The target is a HigA2-like helix-turn-helix domain-containing protein from Caudoviricetes.

Target sequence: MSNNLYDLFEEDPTKASLLQVKAHVAIVIIQHVRASGLSQAEVGRLAKLTQPRVSELMRGRLHLFSLQALLNFAHRIGVPTNSACDGIQHVLRLG

Starting nanobody, numbered sequentially along the chain: QVQLQESGGGLVQAGGSLRLSCAASGTTSRIKIMGWYRQAPGKERELVASIFPGGVAFYADSVKGRFTISRDNAKNTVYLQMNSLKPEDTAVYYCAVSLGLSFMEPEDYDYWGQGTQVTVSS

Predicted structure:
């Protein structure tokens, strides 16, 4: 019998890995925005997104964003690329 | 149905440490996100920390650097290690789980524990 986290997400290992990567990138973005003090409108101008779209990200609505969209967001608001990737190397182990 | 059992609360002096535990049971195969919320009297519940598959974690600014969320995969249990406790950390702490991919609002969580009291005396 197994009661670990991986059992909870084994229904699709590819989706579980993608969720982990998306969560990490999104969390880095959210923390960066909070530390910046910028309004959601200002963040929207930088990221080329509407304010409602920024709000969805800041509320953690991960199902509304592709990984590519999150990475583009991170780039546009000035999140360093290595900061966005730190802590997910274990999820992206491809061989 | 998911059932959550919290433990580890209590009274501690400022500067001290506590470790909260939350064991999940029942139909746990659909759990995506596990987290801890807290609620002081007269205040709204606030997110303390959330943990995703593989250990990716989010922390409220007020606890970052002092609290650590983690999980024991074998026991289907999530922990909150609370260090450098302050009187303002006094609250009822709730374990919560989400079957979805949103984690920043109480409405995003589908099942809740009964809560465990943490009291930090000065």
């Amino acid at each position: 019998m197994s009661n670990n986290l991986y059992d909870l997400f084994e229904e699709d290992p590819t989706k579980a890995s993608l969720l982990q990567v998306k969560a990490h990138v999104a969390i880095v973005i959210i923390q960066h925005v909070r530390a910046s003090g910028l309004s959601q409108a200002e963040v929207g101008r930088l990221a080329k997104l509407t304010q409602p779209r920024v709000s969805e990200l800041m509320r953690g609505r991960l199902h509304l964003f592709s990984l590519q969209a999150l990475l583009n967001f991170a780039h546009r608001i000035g999140v360093p690329t290595n900061s966005a990737c730190d802590g997910i190397q274990h999820v992206l182990r491809l061989g | 149905q998911v059932q959550l059992q919290e433990s580890g609360g209590g009274l501690v002096q400022a500067g001290g440490s506590l470790r909260l535990s939350c064991a999940a049971s029942g139909t746990t195969s659909r759990i995506k996100i596990m987290g801890w919320y807290r609620q002081a009297p007269g205040k709204e519940r606030e997110l303390v920390a959330s943990i995703f598959p593989g250990g990716v974690a989010f922390y409220a600014d007020s606890v970052k650097g002092r609290f650590t969320i983690s999980r024991d995969n074998a026991k289907n249990t999530v922990y909150l290690q609370m260090n450098s406790l302050k009187p303002e950390d006094t609250a009822v702490y709730y374990c919560a789980v989400s079957l979805g991919l949103s984690f920043m609002e109480p409405e995003d969580y589908d099942y809740w524990g009964q809560g465990t009291q943490v009291t930090v005396s000065s």

All structures and binding changes here are a model's predictions, not experimental observations.

## Mutant 1: Val56Thr

The binder with Val56Thr should bind about as avidly as the starting design, which remains the baseline. In CDR2, valine lies against the target's helical Ala23 and His24, whereas threonine touches His24 and Ile27. Both are small and beta-branched, which probably makes the swap easy.

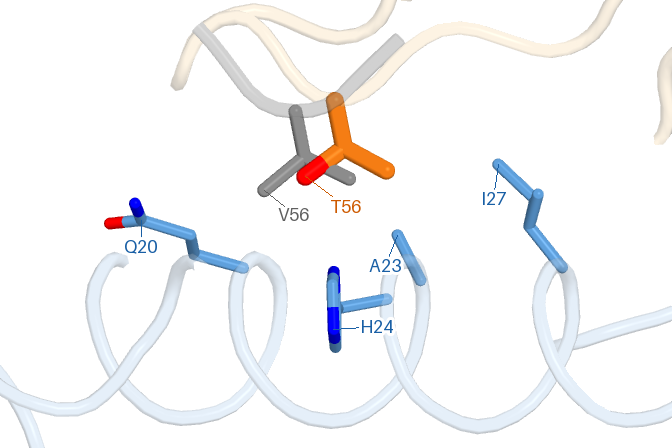
Val56Thr near the target's Ala23, His24 and Ile27, with the old side chain gray, the new one orange and target residues blue. These views use one predicted model apiece and draw its polar contacts as dashes; some don't hold up in repeat predictions, and the text doesn't count them.

## Mutant 2: Phe103Thr

With Phe103Thr adopted, the binder is predicted to bind far more loosely. The CDR3 phenylalanine rests against the target's Gly60 and Leu62, and with threonine the model finds no reliable binding arrangement. A small polar residue probably cannot cover the same hydrophobic surface.

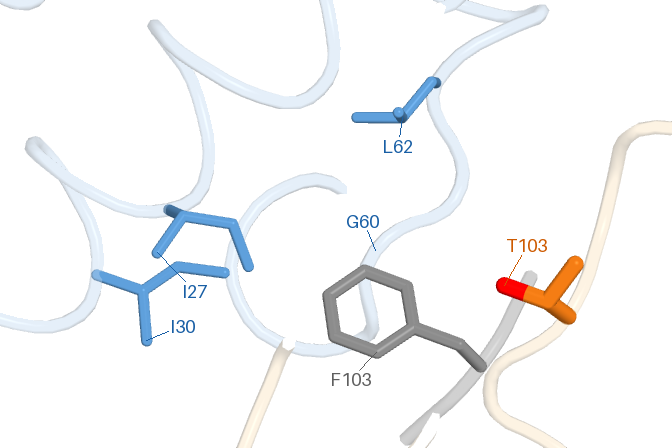
Phe103Thr with the target's Ile27, Ile30, Gly60 and Leu62.

## Mutant 3: Phe52Trp/Leu101Phe/Asp108Glu

If Phe52Trp/Leu101Phe/Asp108Glu goes ahead, the baseline is expected to be the better binder. Phe52 contacts the target's Leu19, Ala23, Ile27 and Leu62. Leu101 touches the target's Leu19 and His63 and shares a backbone hydrogen bond with Leu62, while Asp108 only grazes Arg59 and Arg61. The mutant's placement is uncertain. Larger rings may crowd the site, but no replacement is isolated.

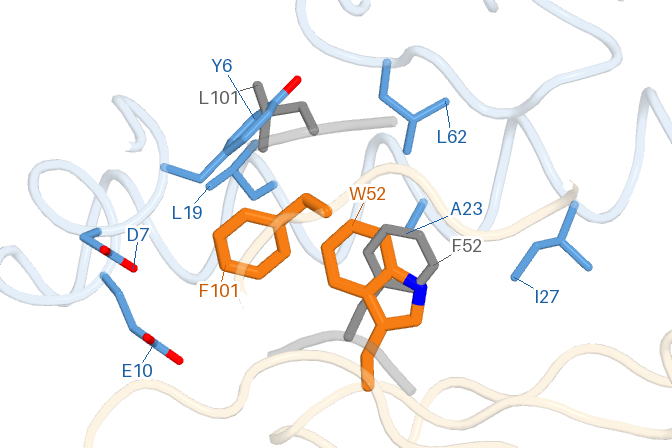
Phe52Trp and Leu101Phe around the target's Leu19, Ala23, Ile27 and Leu62.

## Mutant 4: Met104Ile

The Met104Ile variant should bind far more tightly, and it becomes the baseline. In CDR3, methionine touches the target's Arg59, while isoleucine also reaches Gly60. The neighbouring Phe103 gains contact with the target's Ile30 and a backbone hydrogen bond to Gly60, and Val56 picks up the target's Gln20. The stiffer, branched side chain plausibly settles the loop so that its backbone can pair with the target's.

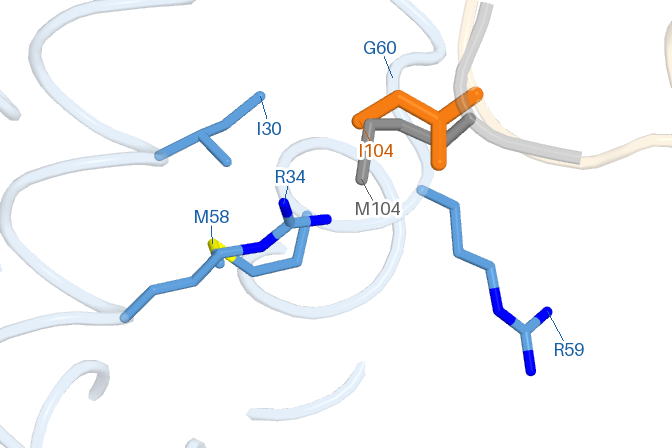
Met104Ile beside the target's Ile30, Arg59 and Gly60.

## Mutant 5: Leu99Thr/Ser102Val/Glu105Thr

The binder with Leu99Thr/Ser102Val/Glu105Thr should bind much less avidly than the baseline. Position 99 has no lasting target contact either way, and Val102 lies against the target's Arg61 as serine does. Position 105 goes from touching the target's Arg59 to hydrogen-bonding with its backbone. These contacts don't explain the drop.

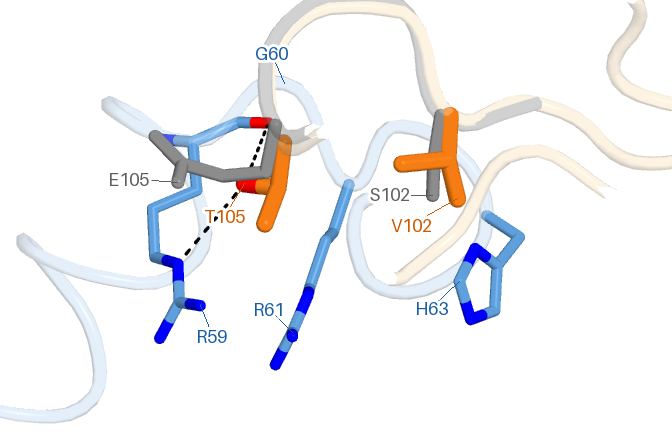
Ser102Val and Glu105Thr along the target's Arg59, Gly60, Arg61 and His63.

## Mutant 6: Lys32Phe/Val56Ile/Phe58Ile

Once Lys32Phe/Val56Ile/Phe58Ile is in place, predicted binding is far looser. In the baseline, CDR1's Lys32 has no persistent contact, Val56 touches the target's Gln20 and Ala23, and Phe58 covers Ile27 and Ile30. The model cannot place the mutant reliably. Losing the ring over those two isoleucines is one possible cause.

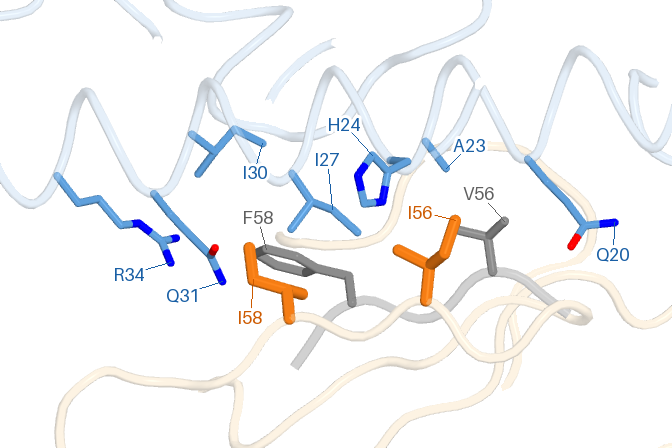
Val56Ile and Phe58Ile facing the target's Gln20, Ala23, Ile27 and Ile30.

## Mutant 7: Ile31Asn/Lys32Trp/Phe103Leu

Against Ile31Asn/Lys32Trp/Phe103Leu, the baseline should be by far the better binder. Ile31 touches the target's Phe9, Lys32 has no regular partner, and Phe103 spans the target's Ile27, Ile30, Gly60 and Leu62. No dependable complex emerges for the mutant. Leucine may be too small for that patch, though the CDR1 replacements could also contribute.

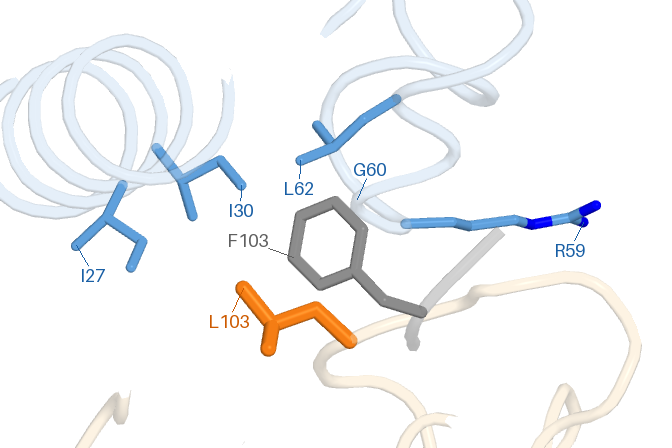
Phe103Leu among the target's Ile27, Ile30, Gly60 and Leu62.

## Mutant 8: Phe52Trp/Gly54Asp/Asp108Arg

The Phe52Trp/Gly54Asp/Asp108Arg variant should bind much less tightly. In the baseline, Phe52 meets the target's Ala23 and Leu62, Gly54 brushes Gln20, and Asp108 forms a salt bridge with Arg61. The mutant's binding mode is unresolved. Arginine would turn that attraction into repulsion, and the added bulk in CDR2 may hurt too.

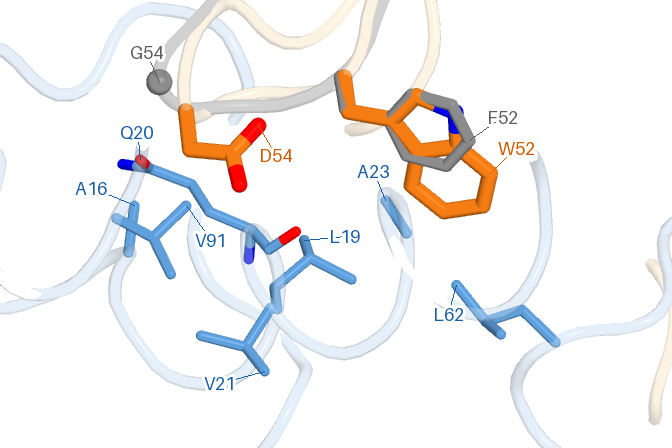
Phe52Trp and Gly54Asp laid onto the earlier design's pose, near the target's Leu19, Gln20, Ala23 and Leu62.

## Mutant 9: Ile104Asp

The binder with Ile104Asp should bind far less avidly. Isoleucine sits against the target's Arg59 and Gly60, while aspartate leaves the model without a convincing complex. An acid beside an arginine looks attractive, but this position seems to need nonpolar packing more than a complementary charge.

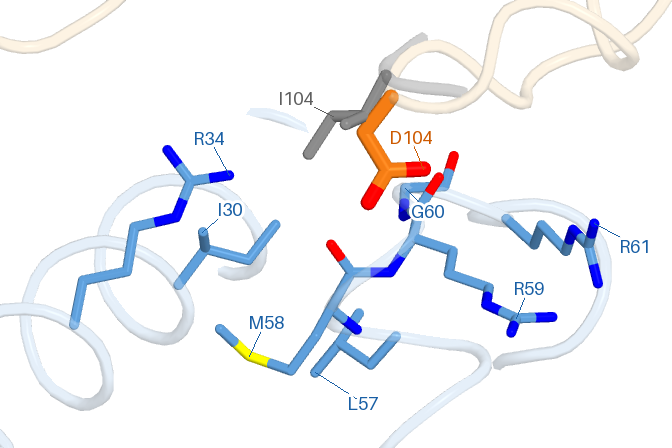
Ile104Asp laid onto the earlier design's pose, by the target's Ile30, Arg59 and Gly60.

## Mutant 10: Ile31Val/Ile33Phe/Leu101Arg

With Ile31Val/Ile33Phe/Leu101Arg, the modelled binder holds on much more loosely and shifts on the target. Val31 only skims the target's Leu8 and Phe9, while Phe33 makes a new contact with Leu19. Arg101 gives up leucine's contacts with the target's Leu19, Leu62 and His63 and lands near the like-charged Arg61, which is probably unfavorable. New contacts from Phe52 to the target's Ile27 and from Ser102 to its Arg59 backbone do not compensate.

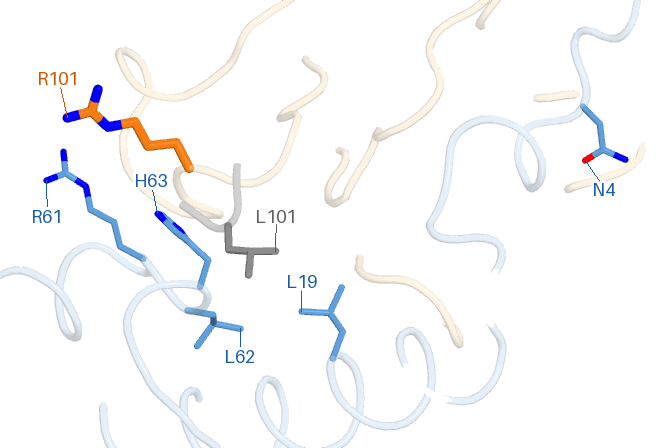
Leu101Arg with the target's Leu19, Arg61, Leu62 and His63.

## Mutant 11: Thr28Phe/Pro53Ser/Val56Thr

If Thr28Phe/Pro53Ser/Val56Thr goes ahead, the baseline should be roughly matched, so it stays. Position 28 makes no sustained contact before or after. Ser53 has less contact with the target's Leu19 than proline does, but the binder's Lys32 now reaches that leucine. Thr56 keeps the target's Ala23 and loses Gln20. These small changes may cancel out.

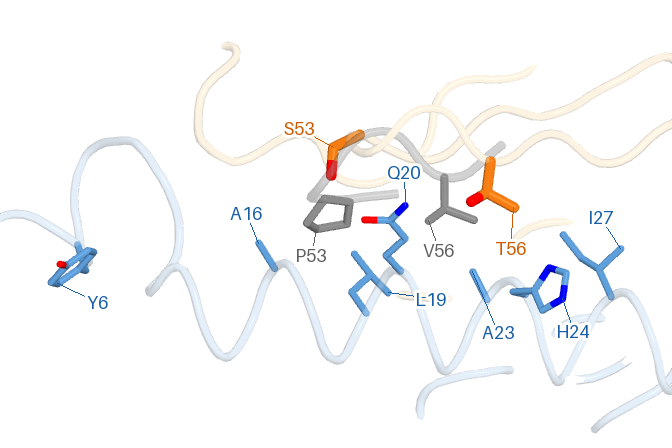
Pro53Ser and Val56Thr near the target's Leu19, Gln20 and Ala23.

## Mutant 12: Lys32Ile/Gly54Leu/Phe103Asn

The Lys32Ile/Gly54Leu/Phe103Asn variant should bind far less tightly, and its position on the target is uncertain. Lys32 and Gly54 have little contact to lose, but Phe103 covers the target's Ile27, Ile30, Gly60 and Leu62. Polar asparagine is the likeliest problem, given the result with threonine alone.

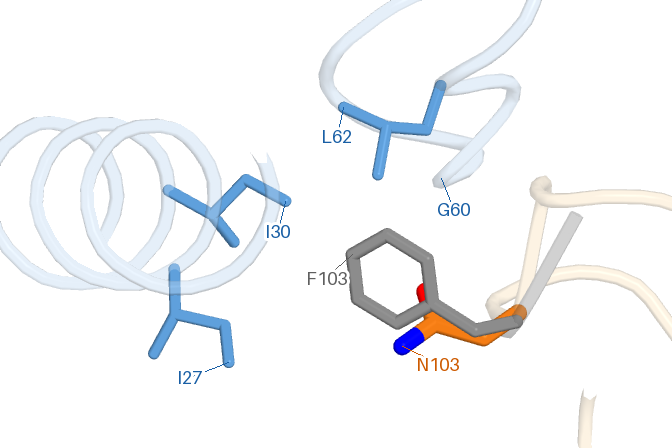
Phe103Asn laid onto the earlier design's pose, among the target's Ile27, Ile30, Gly60 and Leu62.

## Mutant 13: Pro53Phe/Val56Leu/Phe58Arg

The binder with Pro53Phe/Val56Leu/Phe58Arg should bind much less avidly. The original CDR2 residues line a target helix: Pro53 at Leu19, Val56 at Gln20 and Ala23, and Phe58 at Ile27 and Ile30. The mutant has no trustworthy docking. Extra bulk, or a charge over the isoleucines, could be responsible.

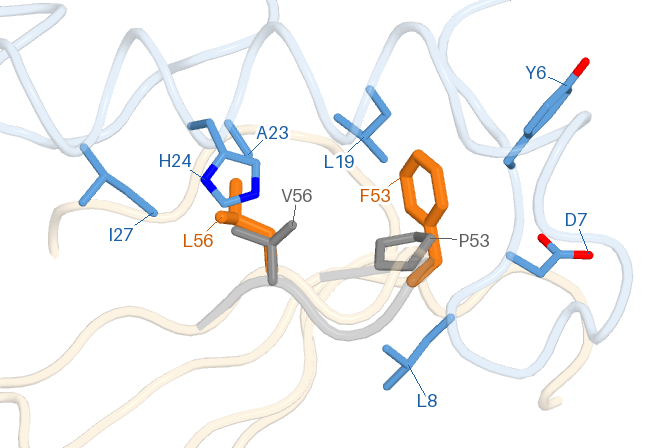
Pro53Phe and Val56Leu laid onto the earlier design's pose, by the target's Tyr6, Leu19, Ala23 and Ile27.

## Mutant 14: Ile31Val/Gly54Lys/Phe103Pro

Once Ile31Val/Gly54Lys/Phe103Pro is adopted, binding is expected to be far looser, with no well-defined complex. The replacements affect Ile31's contact with the target's Phe9, Gly54's faint one with Gln20, and Phe103's whole patch. Proline lacks both the aromatic ring and a backbone NH, so it may also disrupt the hydrogen bond to the target's Gly60.

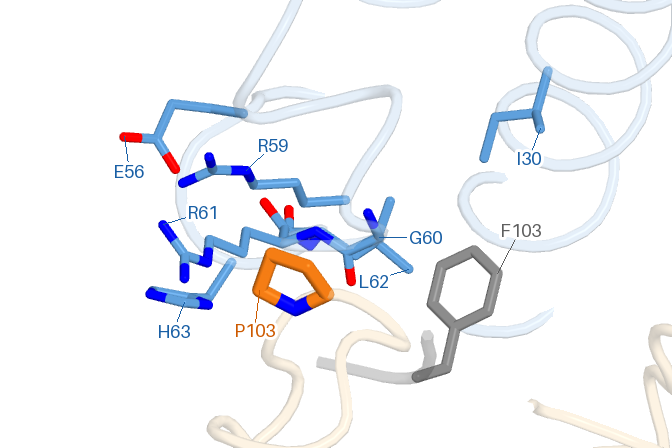
Phe103Pro laid onto the earlier design's pose, near the target's Ile30, Gly60 and Leu62.

## Mutant 15: Leu101Arg

If Leu101Arg goes in alone, the baseline should be much the better binder. Arginine still touches the target's His63 and hydrogen-bonds to it through the binder's backbone, and Ser102 gains a bond to the target's Arg59 backbone. However, the packing against the target's Leu19 and Leu62 disappears, along with the backbone bond to Leu62. This replacement alone could account for mutant 10's result.

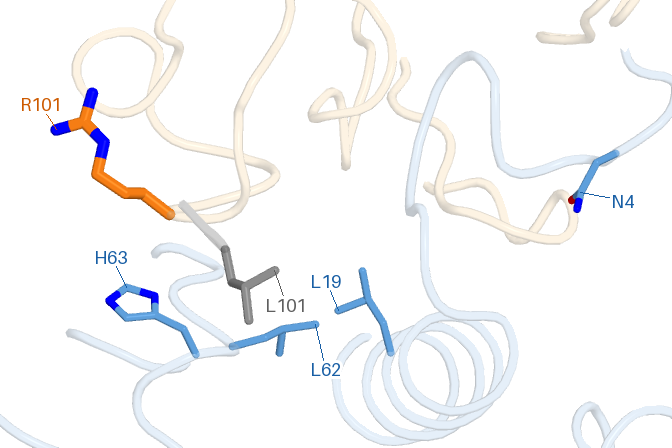
Leu101Arg beside the target's Leu19, Leu62 and His63.

## Mutant 16: Val56Thr/Leu99Thr/Glu105Thr

The Val56Thr/Leu99Thr/Glu105Thr variant should bind more tightly, and it becomes the baseline. Thr56 only grazes the target helix, and position 99 still has no steady contact. Thr105 keeps glutamate's contact with the target's Arg59 and adds a backbone-to-backbone hydrogen bond. Glu107 gains a salt bridge to the same arginine and Phe58 reaches the target's Arg34, although Leu101 loses its packing against Leu62.

Better CDR3 pairing is a plausible explanation, but no single replacement can take the credit. Mutant 5 shares both CDR3 threonines, which casts suspicion on its Ser102Val, though the two also differ at position 56.

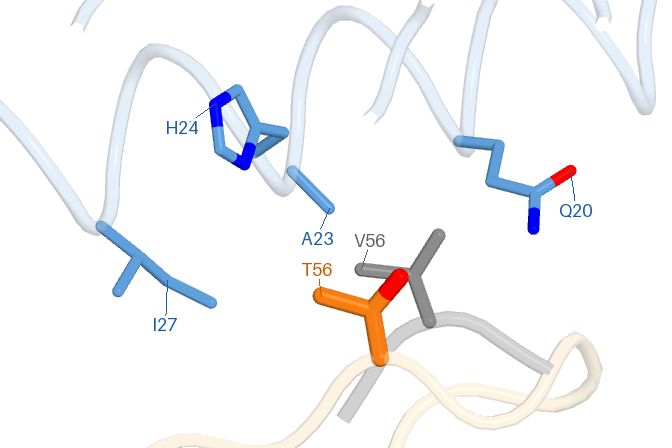
Val56Thr beside the target's Gln20, Ala23, His24 and Ile27.

## What the predictions favor

The best design carries Val56Thr/Leu99Thr/Met104Ile/Glu105Thr. It has a confidently modelled interface and is predicted to bind far more tightly than the start.

Final sequence: QVQLQESGGGLVQAGGSLRLSCAASGTTSRIKIMGWYRQAPGKERELVASIFPGGTAFYADSVKGRFTISRDNAKNTVYLQMNSLKPEDTAVYYCAVSTGLSFITPEDYDYWGQGTQVTVSS

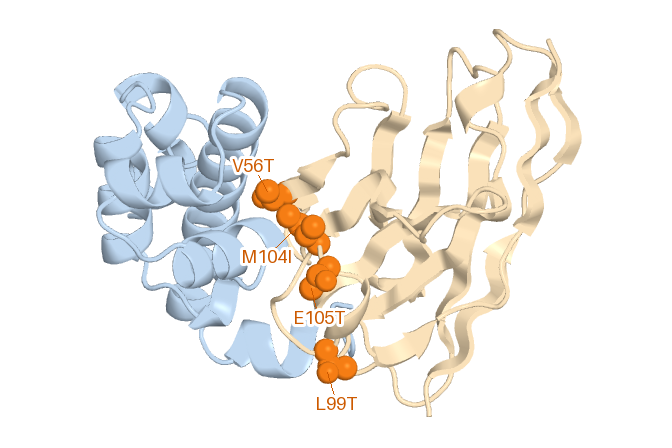
The final complex, with the target pale blue, the binder pale orange and side chains that differ from the start as orange spheres.

The predictions favor hydrophobic cover for the target's Leu19, Ala23, Ile27, Ile30 and Leu62. The clearest preferences are for phenylalanine at binder position 103, leucine at 101 and isoleucine at 104. Phe52 and Phe58 also look worth keeping, though they are only changed in combinations. Position 56 accepts either valine or threonine.

Alongside that packing, the models favor CDR3 backbone hydrogen bonds from positions 101, 103 and 105 to the target's Leu62, Gly60 and Arg59, respectively. The best design keeps a small serine at 102, and its Glu107 and Asp108 offer negative charge to the target's arginines, Glu107 to Arg59 and Arg61 and Asp108 to Arg61.

The things to avoid are small or polar residues at 103, arginine at 101 and aspartate at 104. More tentatively, the predictions also disfavor valine at 102, positive charge at 108 and extra bulk in CDR2.